# Substitutions in a minibinder against a RecO domain protein

The target was a bacterial DNA replication/recombination mediator RecO N-terminal domain-containing protein.

Target sequence: MTYRVYQTEGIILFKKDLGEADRLYYIFTEKFGMIKAMAQGVRYIKSKLRPSLDLFSYDKFSLIYGRENWRIIDTIIIKNNIGLLRNKNGLNSFARFANFLLKMAGGEERNDFIWQEVKNFFLKNNLPTDQNTSYEEMRSYGRILKELGYLSNIPNTKRELLVEINRAIKESML

Starting minibinder: SFEELKELLIEELGIDEDFLDEIDFEALGEDIADLDDDEEDEEELEFLASYFDPSVGSDSEKRKKLISIVREFFRSQ

The predicted pose of the binder on its target:
């Protein structure tokens, strides 16, 4: 009996300190959908993982899975977004999208369409210029909701799209 | 402090502390506080408030209370 090492691309959406030395990372992954993965000892200054595990970083992860828990054993940065998000508008846009994924696409299930939407959002939308939610950002949510079966068409106006997004969020909690 | 904001949201609206700990409510609060009152849309406010708790965001009375708490906090900074 041996631990299998899994490898997947993923984007770090959220992190939560655990105890004195560890962190739990919420990662949207290509192969497994949304996962929660522990990084042991990452809060220590000497941790080799710590420099690679920034919020919204796009990495290739090496993971093990046991007893319903993922654990990060290695990572390689593909793109670190934290330096590009010194702009408040960009950071808040990434935060909104990450929160949307946590609520609406938080299942541990592979979906190649949603993965491509996630990559497109975090890699192509580097510097949003608007503090408020834009129609283009709302369309990203709409495409994901359509893939999930919450809506069949993406409305042509931001207001109509927000009505559908709000309905989908409410329905997901039933 | 943001810890004070979190405690107020829990006390006044009954929002689950664990739920607030799993979102970036500071960034979401900034979004709410930065909205222009004369151009806000109730649907956009519901969208932003629903991140905190969908039952709060979709309830007109609770949503107004959340928005008031958040705006007063950021204005006092």
């Amino acid at each position: 009996m041996t631990y299998r090492v899994y490898q997947t691309e993923g984007i770090i959406l959220f992190k939560k300190d655990l105890g004195e030395a560890d962190r739990l990372y919420y990662i949207f992954t290509e192969k497994f959908g949304m996962i929660k993965a522990m990084a042991q000892g990452v809060r220590y200054i000497k941790s080799k993982l710590r420099p690679s595990l920034d919020l919204f970083s796009y990495d290739k992860f090496s993971l093990i899975y046991g007893r319903e828990n993922w654990r990060i054993i290695d990572t390689i940065i593909i793109k670190n977004n934290i330096g590009l998000l010194r702009n408040k508008n960009g950071l808040n846009s990434f935060a909104r999208f990450a929160n949307f994924l946590l609520k609406m696409a938080g299942g541990e299930e592979r979906n190649d369409f949603i993965w491509q939407e996630v990559k497109n959002f975090f890699l192509k939308n580097n510097l949003p210029t608007d503090q408020n939610t834009s129609y283009e950002e709302m369309r990203s949510y709409g495409r994901i909701l359509k893939e999930l079966g919450y809506l069949s068409n993406i409305p042509n106006t931001k207001r109509e799209l927000l009505v559908e997004i709000n309905r989908a969020i409410k329905e997901s909690m039933l | 402090s943001f810890e004070e904001l979190k405690e107020l949201l829990i006390e006044e609206l009954g929002i689950d502390e664990d739920f607030l700990d799993e979102i970036d409510f500071e960034a979401l609060g900034e979004d709410i506080a930065d909205l222009d009152d004369d151009e806000e849309d109730e649907e956009e406010l519901e969208f932003l408030a629903s991140y905190f708790d969908p039952s709060v965001g979709s309830d007109s009375e609770k949503r107004k209370k959340l928005i008031s708490i958040v705006r007063e906090f950021f204005r006092s900074q």

Nothing was measured: all structures and effects on binding were a model's predictions.

## Design 1: leucine 35 to proline, glutamate 46 to phenylalanine

This pair was predicted to be strongly deleterious against the starting design, the initial reference. Binder Leu35, in a loop, had rested against target Asn132, and binder Glu46, in helix 3, against target Asn166. The variant could not be placed reliably, so neither substitution could be singled out.

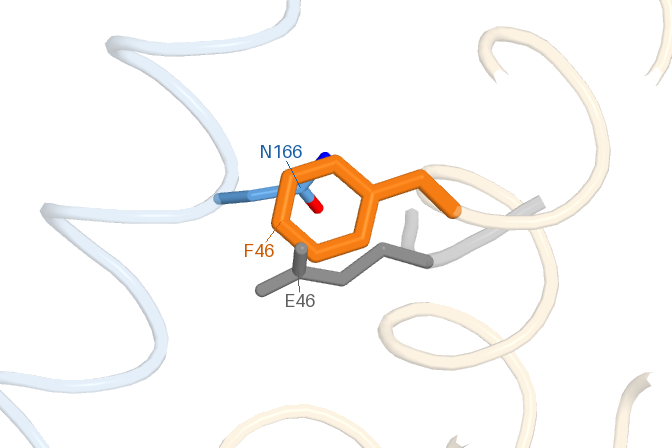
Glutamate 46 to phenylalanine beside target Asn166, with the old side chain gray, the new one orange and the target blue. Dashes in these pictures mark polar contacts in a single prediction; the text goes by what most predictions agree on, which may be fewer bonds.

## Design 2: aspartate 24 to phenylalanine, aspartate 34 to alanine

These helix 2 substitutions were expected to hurt greatly. Binder Asp24 had only grazed the target, while Asp34 had formed a salt bridge with target Lys88. No dependable pose emerged; either the added bulk or the lost charge pairing might have been responsible.

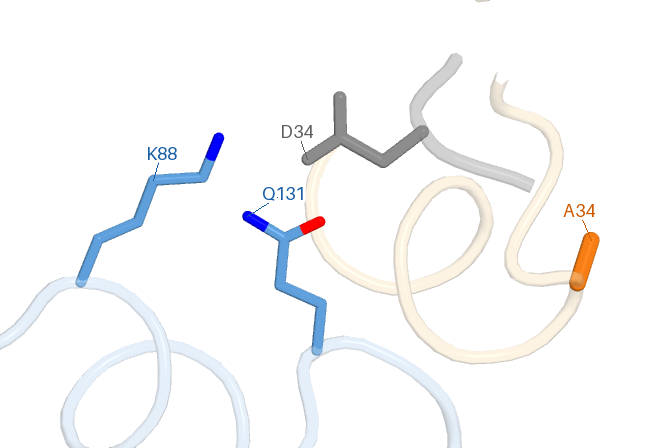
Aspartate 34 to alanine, overlaid on the reference pose near target Lys88 and Gln131.

## Design 3: alanine 27 to arginine, glutamate 43 to aspartate

This design was predicted to bind more tightly and became the reference. In helix 2, binder Arg27 lay against target Leu91 and Ala95, where alanine had made little contact; arginine's long hydrocarbon stem can cover such nonpolar surface. In helix 3, the shorter Asp43 kept its contact with target Leu162 and its backbone hydrogen bond to Asn166, but lost Val163 and the side-chain bond to Asn166. Neither substitution could be credited alone.

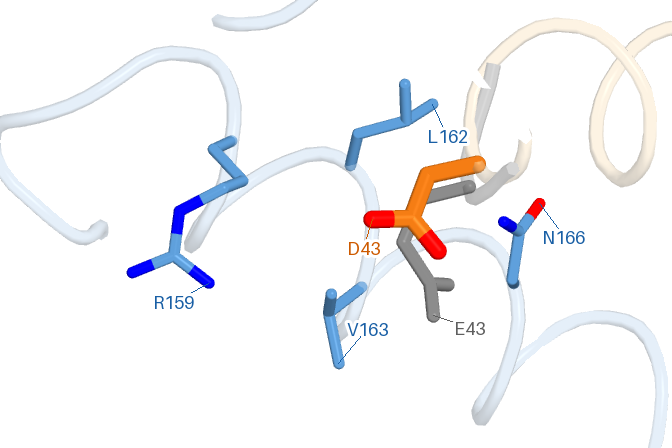
Glutamate 43 to aspartate among target Arg159, Leu162, Val163 and Asn166.

## Design 4: glutamate 46 to tryptophan

Tryptophan here was predicted to impair binding severely. Binder Glu46 had leaned on target Asn166, and its replacement left no convincing pose. A large ring probably fitted this site poorly, which might also explain design 1.

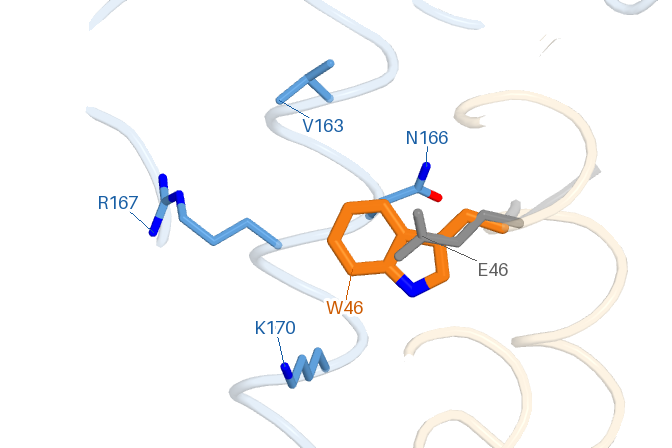
Glutamate 46 to tryptophan, overlaid on the reference pose near target Val163, Asn166, Arg167 and Lys170.

## Design 5: aspartate 21 to glutamate

Lengthening this binder loop residue was predicted to be neutral, and the reference stood. Both acids merely brushed target Phe14 and Lys16, so the extra methylene apparently reached nothing useful.

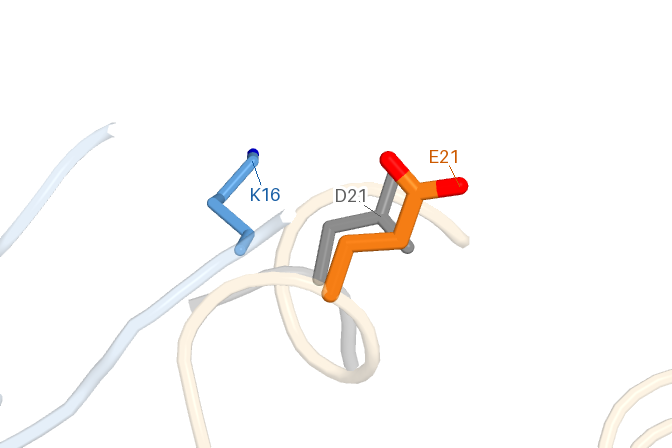
Aspartate 21 to glutamate beside target Lys16.

## Design 6: glutamate 46 to asparagine

The asparagine variant was predicted to bind more weakly. Binder Asn46 still met target Asn166, but binder Pro54 lost contact with target Ile169. The shorter side chain may have altered how the helices sat, though its own contacts offered no explanation.

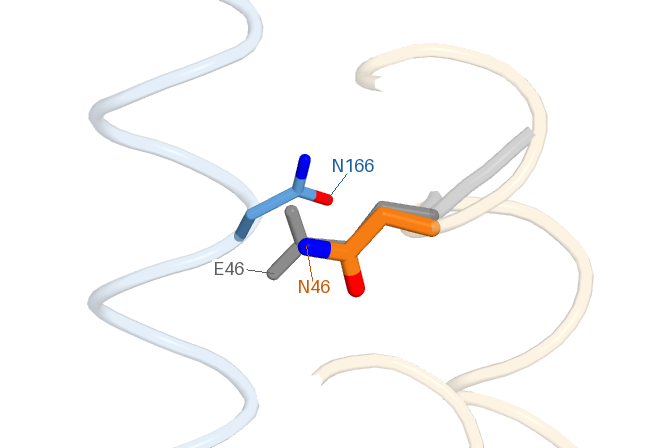
Glutamate 46 to asparagine beside target Asn166.

## Design 7: arginine 27 to lysine, serine 50 to phenylalanine

Together these were predicted to diminish binding sharply. Binder Arg27 had covered target Leu91 and Ala95, while Ser50, in binder helix 3, had skimmed target Lys103 and Ile169. Lysine preserved the charge, making crowding by phenylalanine a plausible cause, but there was no trustworthy pose to confirm it.

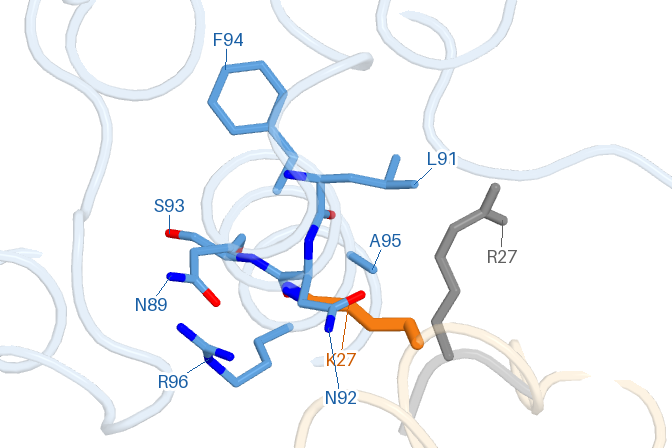
Arginine 27 to lysine, overlaid on the reference pose near target Leu91, Asn92 and Ala95.

## Design 8: tyrosine 51 to leucine

This helix 3 substitution was predicted to be beneficial and was carried forward. Binder Tyr51 had contacted target Asn99 and Phe100, with a backbone hydrogen bond to Lys103; Leu51 nestled against Arg96 and Phe100. Binder Ser50 and Pro54 also gained contacts with target Ile169 and Lys103, respectively, suggesting that a smaller hydrophobic side chain let its neighbours settle closer.

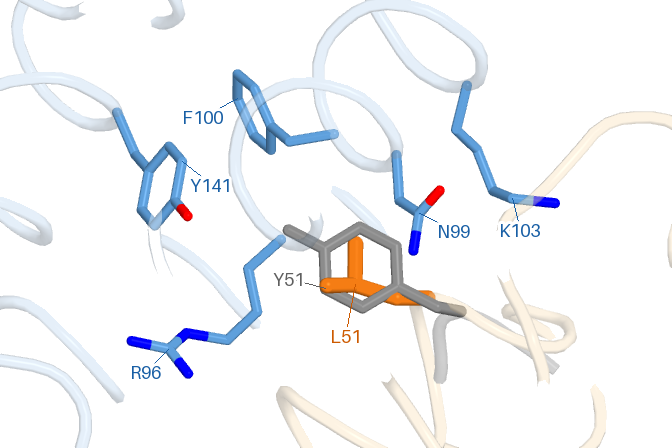
Tyrosine 51 to leucine among target Arg96, Asn99, Phe100, Lys103 and Tyr141.

## Design 9: aspartate 18 to tryptophan, aspartate 24 to serine

The pair was predicted to boost binding, and both entered the reference. Binder Asp18, in a loop, had made no lasting contact. Trp18 lay against target Lys16 and Leu24, hydrogen-bonded to Tyr26 and made a backbone hydrogen bond to Lys16. An indole offers a broad nonpolar face and a hydrogen-bond donor, which seemed to suit these target strands.

Binder Phe19 also gained contacts with target Phe14, Tyr26 and Leu102. Binder Ser24 hydrogen-bonded to target Asn99, replacing Asp24's backbone bond. The contributions of the two substitutions were not separated.

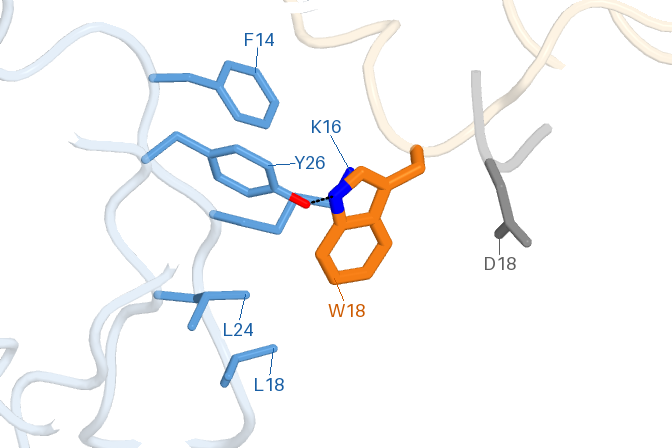
Aspartate 18 to tryptophan among target Phe14, Lys16, Leu18, Leu24 and Tyr26.

## Design 10: glutamate 44 to leucine, phenylalanine 47 to tyrosine

This helix 3 variant was predicted to bind far more weakly. Binder Glu44 had formed a salt bridge with target Lys158, and binder Phe47 had sat among target Met138, Tyr141, Leu162, Ile165 and Ile169. Removing the charge or burying a hydroxyl in that greasy pocket could each have been costly; the pose was too uncertain to decide.

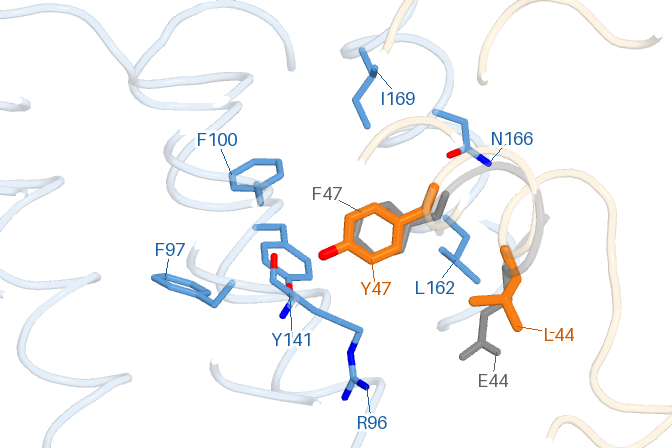
Phenylalanine 47 to tyrosine with glutamate 44 to leucine, overlaid on the reference pose near target Phe100, Tyr141, Leu162 and Ile169.

## Design 11: glutamate 30 to tyrosine

Tyrosine at this helix 2 position was expected to hurt. Binder Glu30 had lightly touched target Lys88 and Asn92, whereas Tyr30 found no steady partner, and binder Trp18 lost its backbone bond to target Lys16. The acid may have supplied a loose attraction to Lys88.

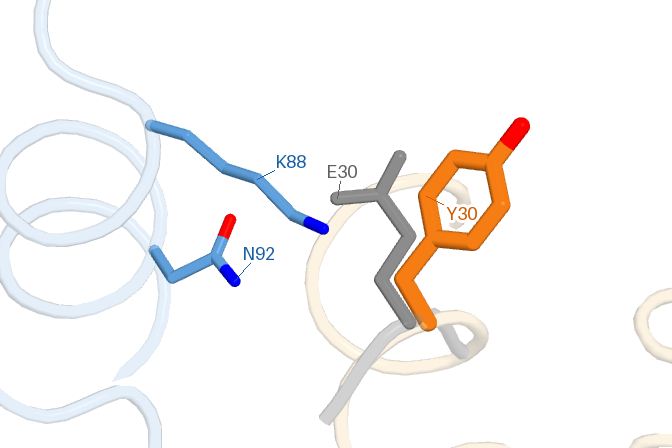
Glutamate 30 to tyrosine near target Lys88 and Asn92.

## Design 12: tryptophan 18 to serine, phenylalanine 52 to tryptophan

These substitutions were predicted to impair binding. Binder Ser18 only grazed target Phe14 and Lys16, and its neighbour Phe19 lost contact with target Phe14, Leu102 and Lys103. Either ring at binder position 52 scarcely reached target Lys103. Losing Trp18 was therefore the likelier cause, though it was not tested alone.

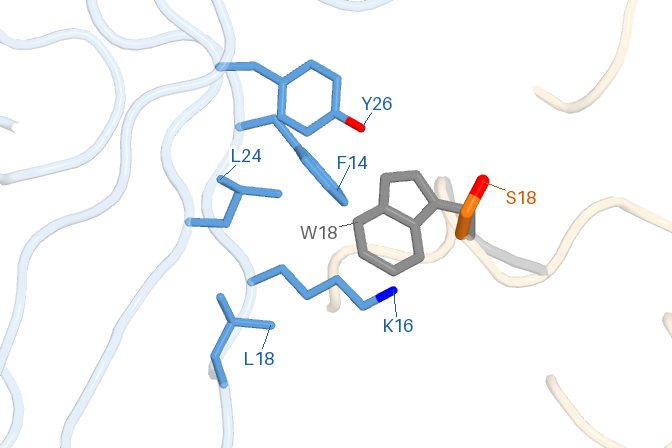
Tryptophan 18 to serine among target Phe14, Lys16, Leu18, Leu24 and Tyr26.

## Design 13: glutamate 46 to lysine, serine 55 to glycine

The combination was predicted to be neutral and was not kept. Binder Lys46 rested on target Asn166 as glutamate had, and Gly55, in binder helix 4, remained at the fringe of target Met173. The tolerated charge reversal suggested that a long, flexible shape mattered more than charge at position 46.

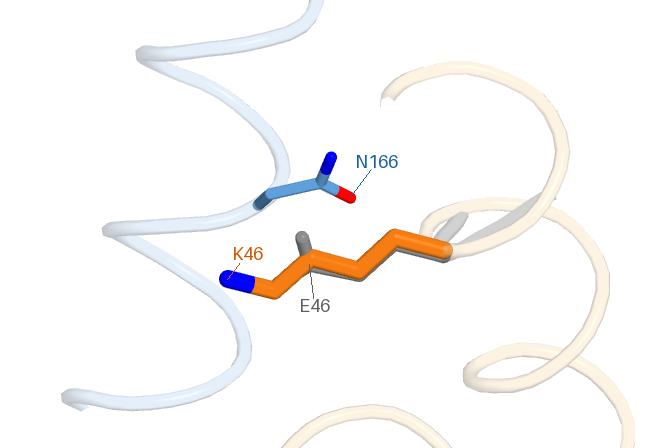
Glutamate 46 to lysine beside target Asn166.

## Design 14: arginine 27 to phenylalanine

Phenylalanine here was predicted to be deleterious. It still covered target Leu91, Asn92 and Ala95, but lacked the hydrogen bond to Asn92 that arginine made in the reference. Binder Phe19 also lost target Phe14 and Tyr26, and binder Glu44 its salt bridge, so the rigid ring may have shifted the wider interface.

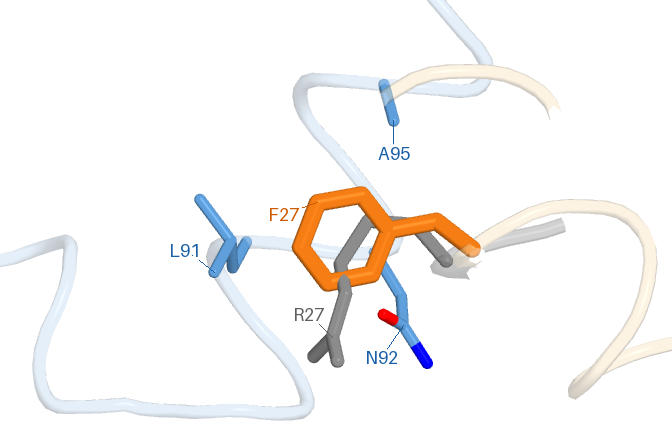
Arginine 27 to phenylalanine beside target Leu91, Asn92 and Ala95.

## Design 15: phenylalanine 19 to tryptophan, arginine 27 to threonine

This design was predicted to bind about as tightly as the reference, which stayed. Binder Trp19 retained the contacts with target Phe14, Tyr26, Leu102 and Lys103. Binder Thr27 covered target Leu91, Asn92 and Ala95 without the hydrogen bond, while binder Glu30 gained contact with target Lys88. That bond thus seemed dispensable, unless the other changes compensated.

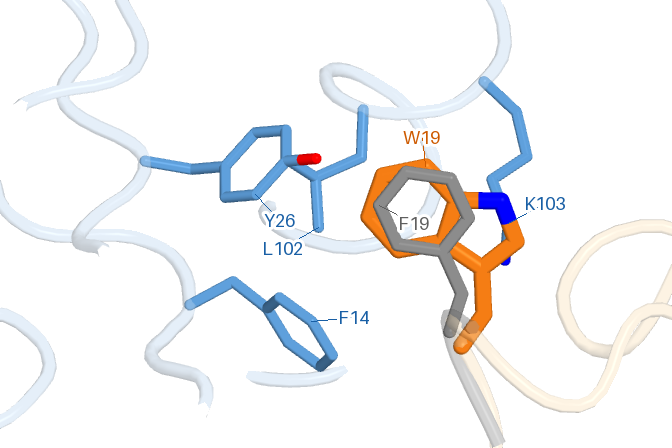
Phenylalanine 19 to tryptophan among target Phe14, Tyr26, Leu102 and Lys103.

## Design 16: arginine 27 to threonine, aspartate 31 to tryptophan

This helix 2 pair was predicted to diminish binding greatly. Binder Asp31 had hydrogen-bonded to target Asn92 and formed a salt bridge with Arg96; Trp31 gave these up and lay against target Gln131. Binder Thr27 made the same contacts as in design 15, pointing to position 31 as the probable cause, although losing the bonds to Asn92 together may have compounded it.

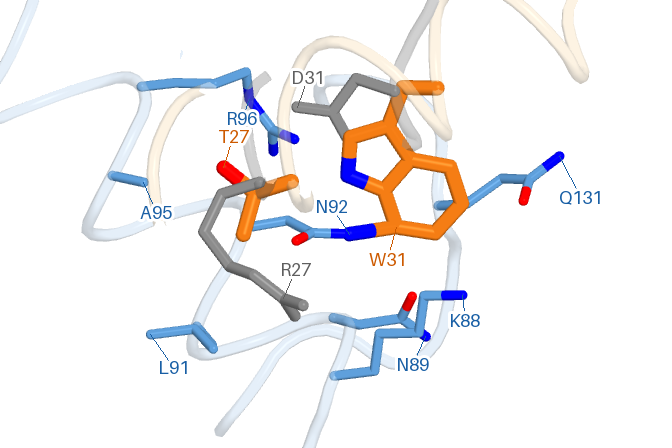
Aspartate 31 to tryptophan with arginine 27 to threonine, near target Leu91, Asn92, Ala95, Arg96 and Gln131.

## The final design

Design 9 was the best overall and was predicted to bind far more tightly than the start. It carried alanine 27 to arginine, glutamate 43 to aspartate, tyrosine 51 to leucine, aspartate 18 to tryptophan and aspartate 24 to serine.

Final sequence: SFEELKELLIEELGIDEWFLDEISFERLGEDIADLDDDEEDEDELEFLASLFDPSVGSDSEKRKKLISIVREFFRSQ

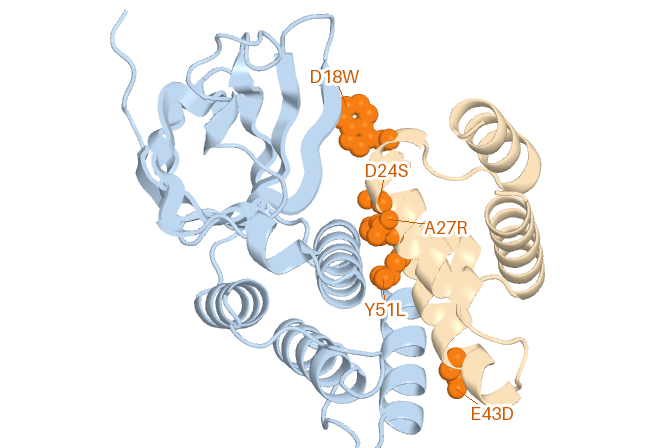
The whole final complex, with the target pale blue, the binder pale orange and side chains that differ from the start as orange spheres.

## What this target wants from a binder

The predictions favored aromatic side chains in the binder loop facing target Phe14, Lys16 and Tyr26: tryptophan at 18, and phenylalanine or tryptophan at 19. In binder helix 2, they favored arginine at 27 over target Leu91 and Ala95, with threonine a possible alternative, and aspartate at 31 paired with target Arg96. In helix 3, they favored Phe47 in the target's hydrophobic pocket, Glu44 opposite target Lys158, a compact Leu51 against target Phe100, and a long, flexible side chain at 46.

The predictions argued against aromatic rings at binder positions 27, 30 and 46, and against asparagine at 46. Less certainly, because the evidence came from paired substitutions, they also disfavored shrinking Trp18, replacing Asp31 or Glu44 with hydrophobic residues, adding a hydroxyl to Phe47 and placing bulk at 24 or 50.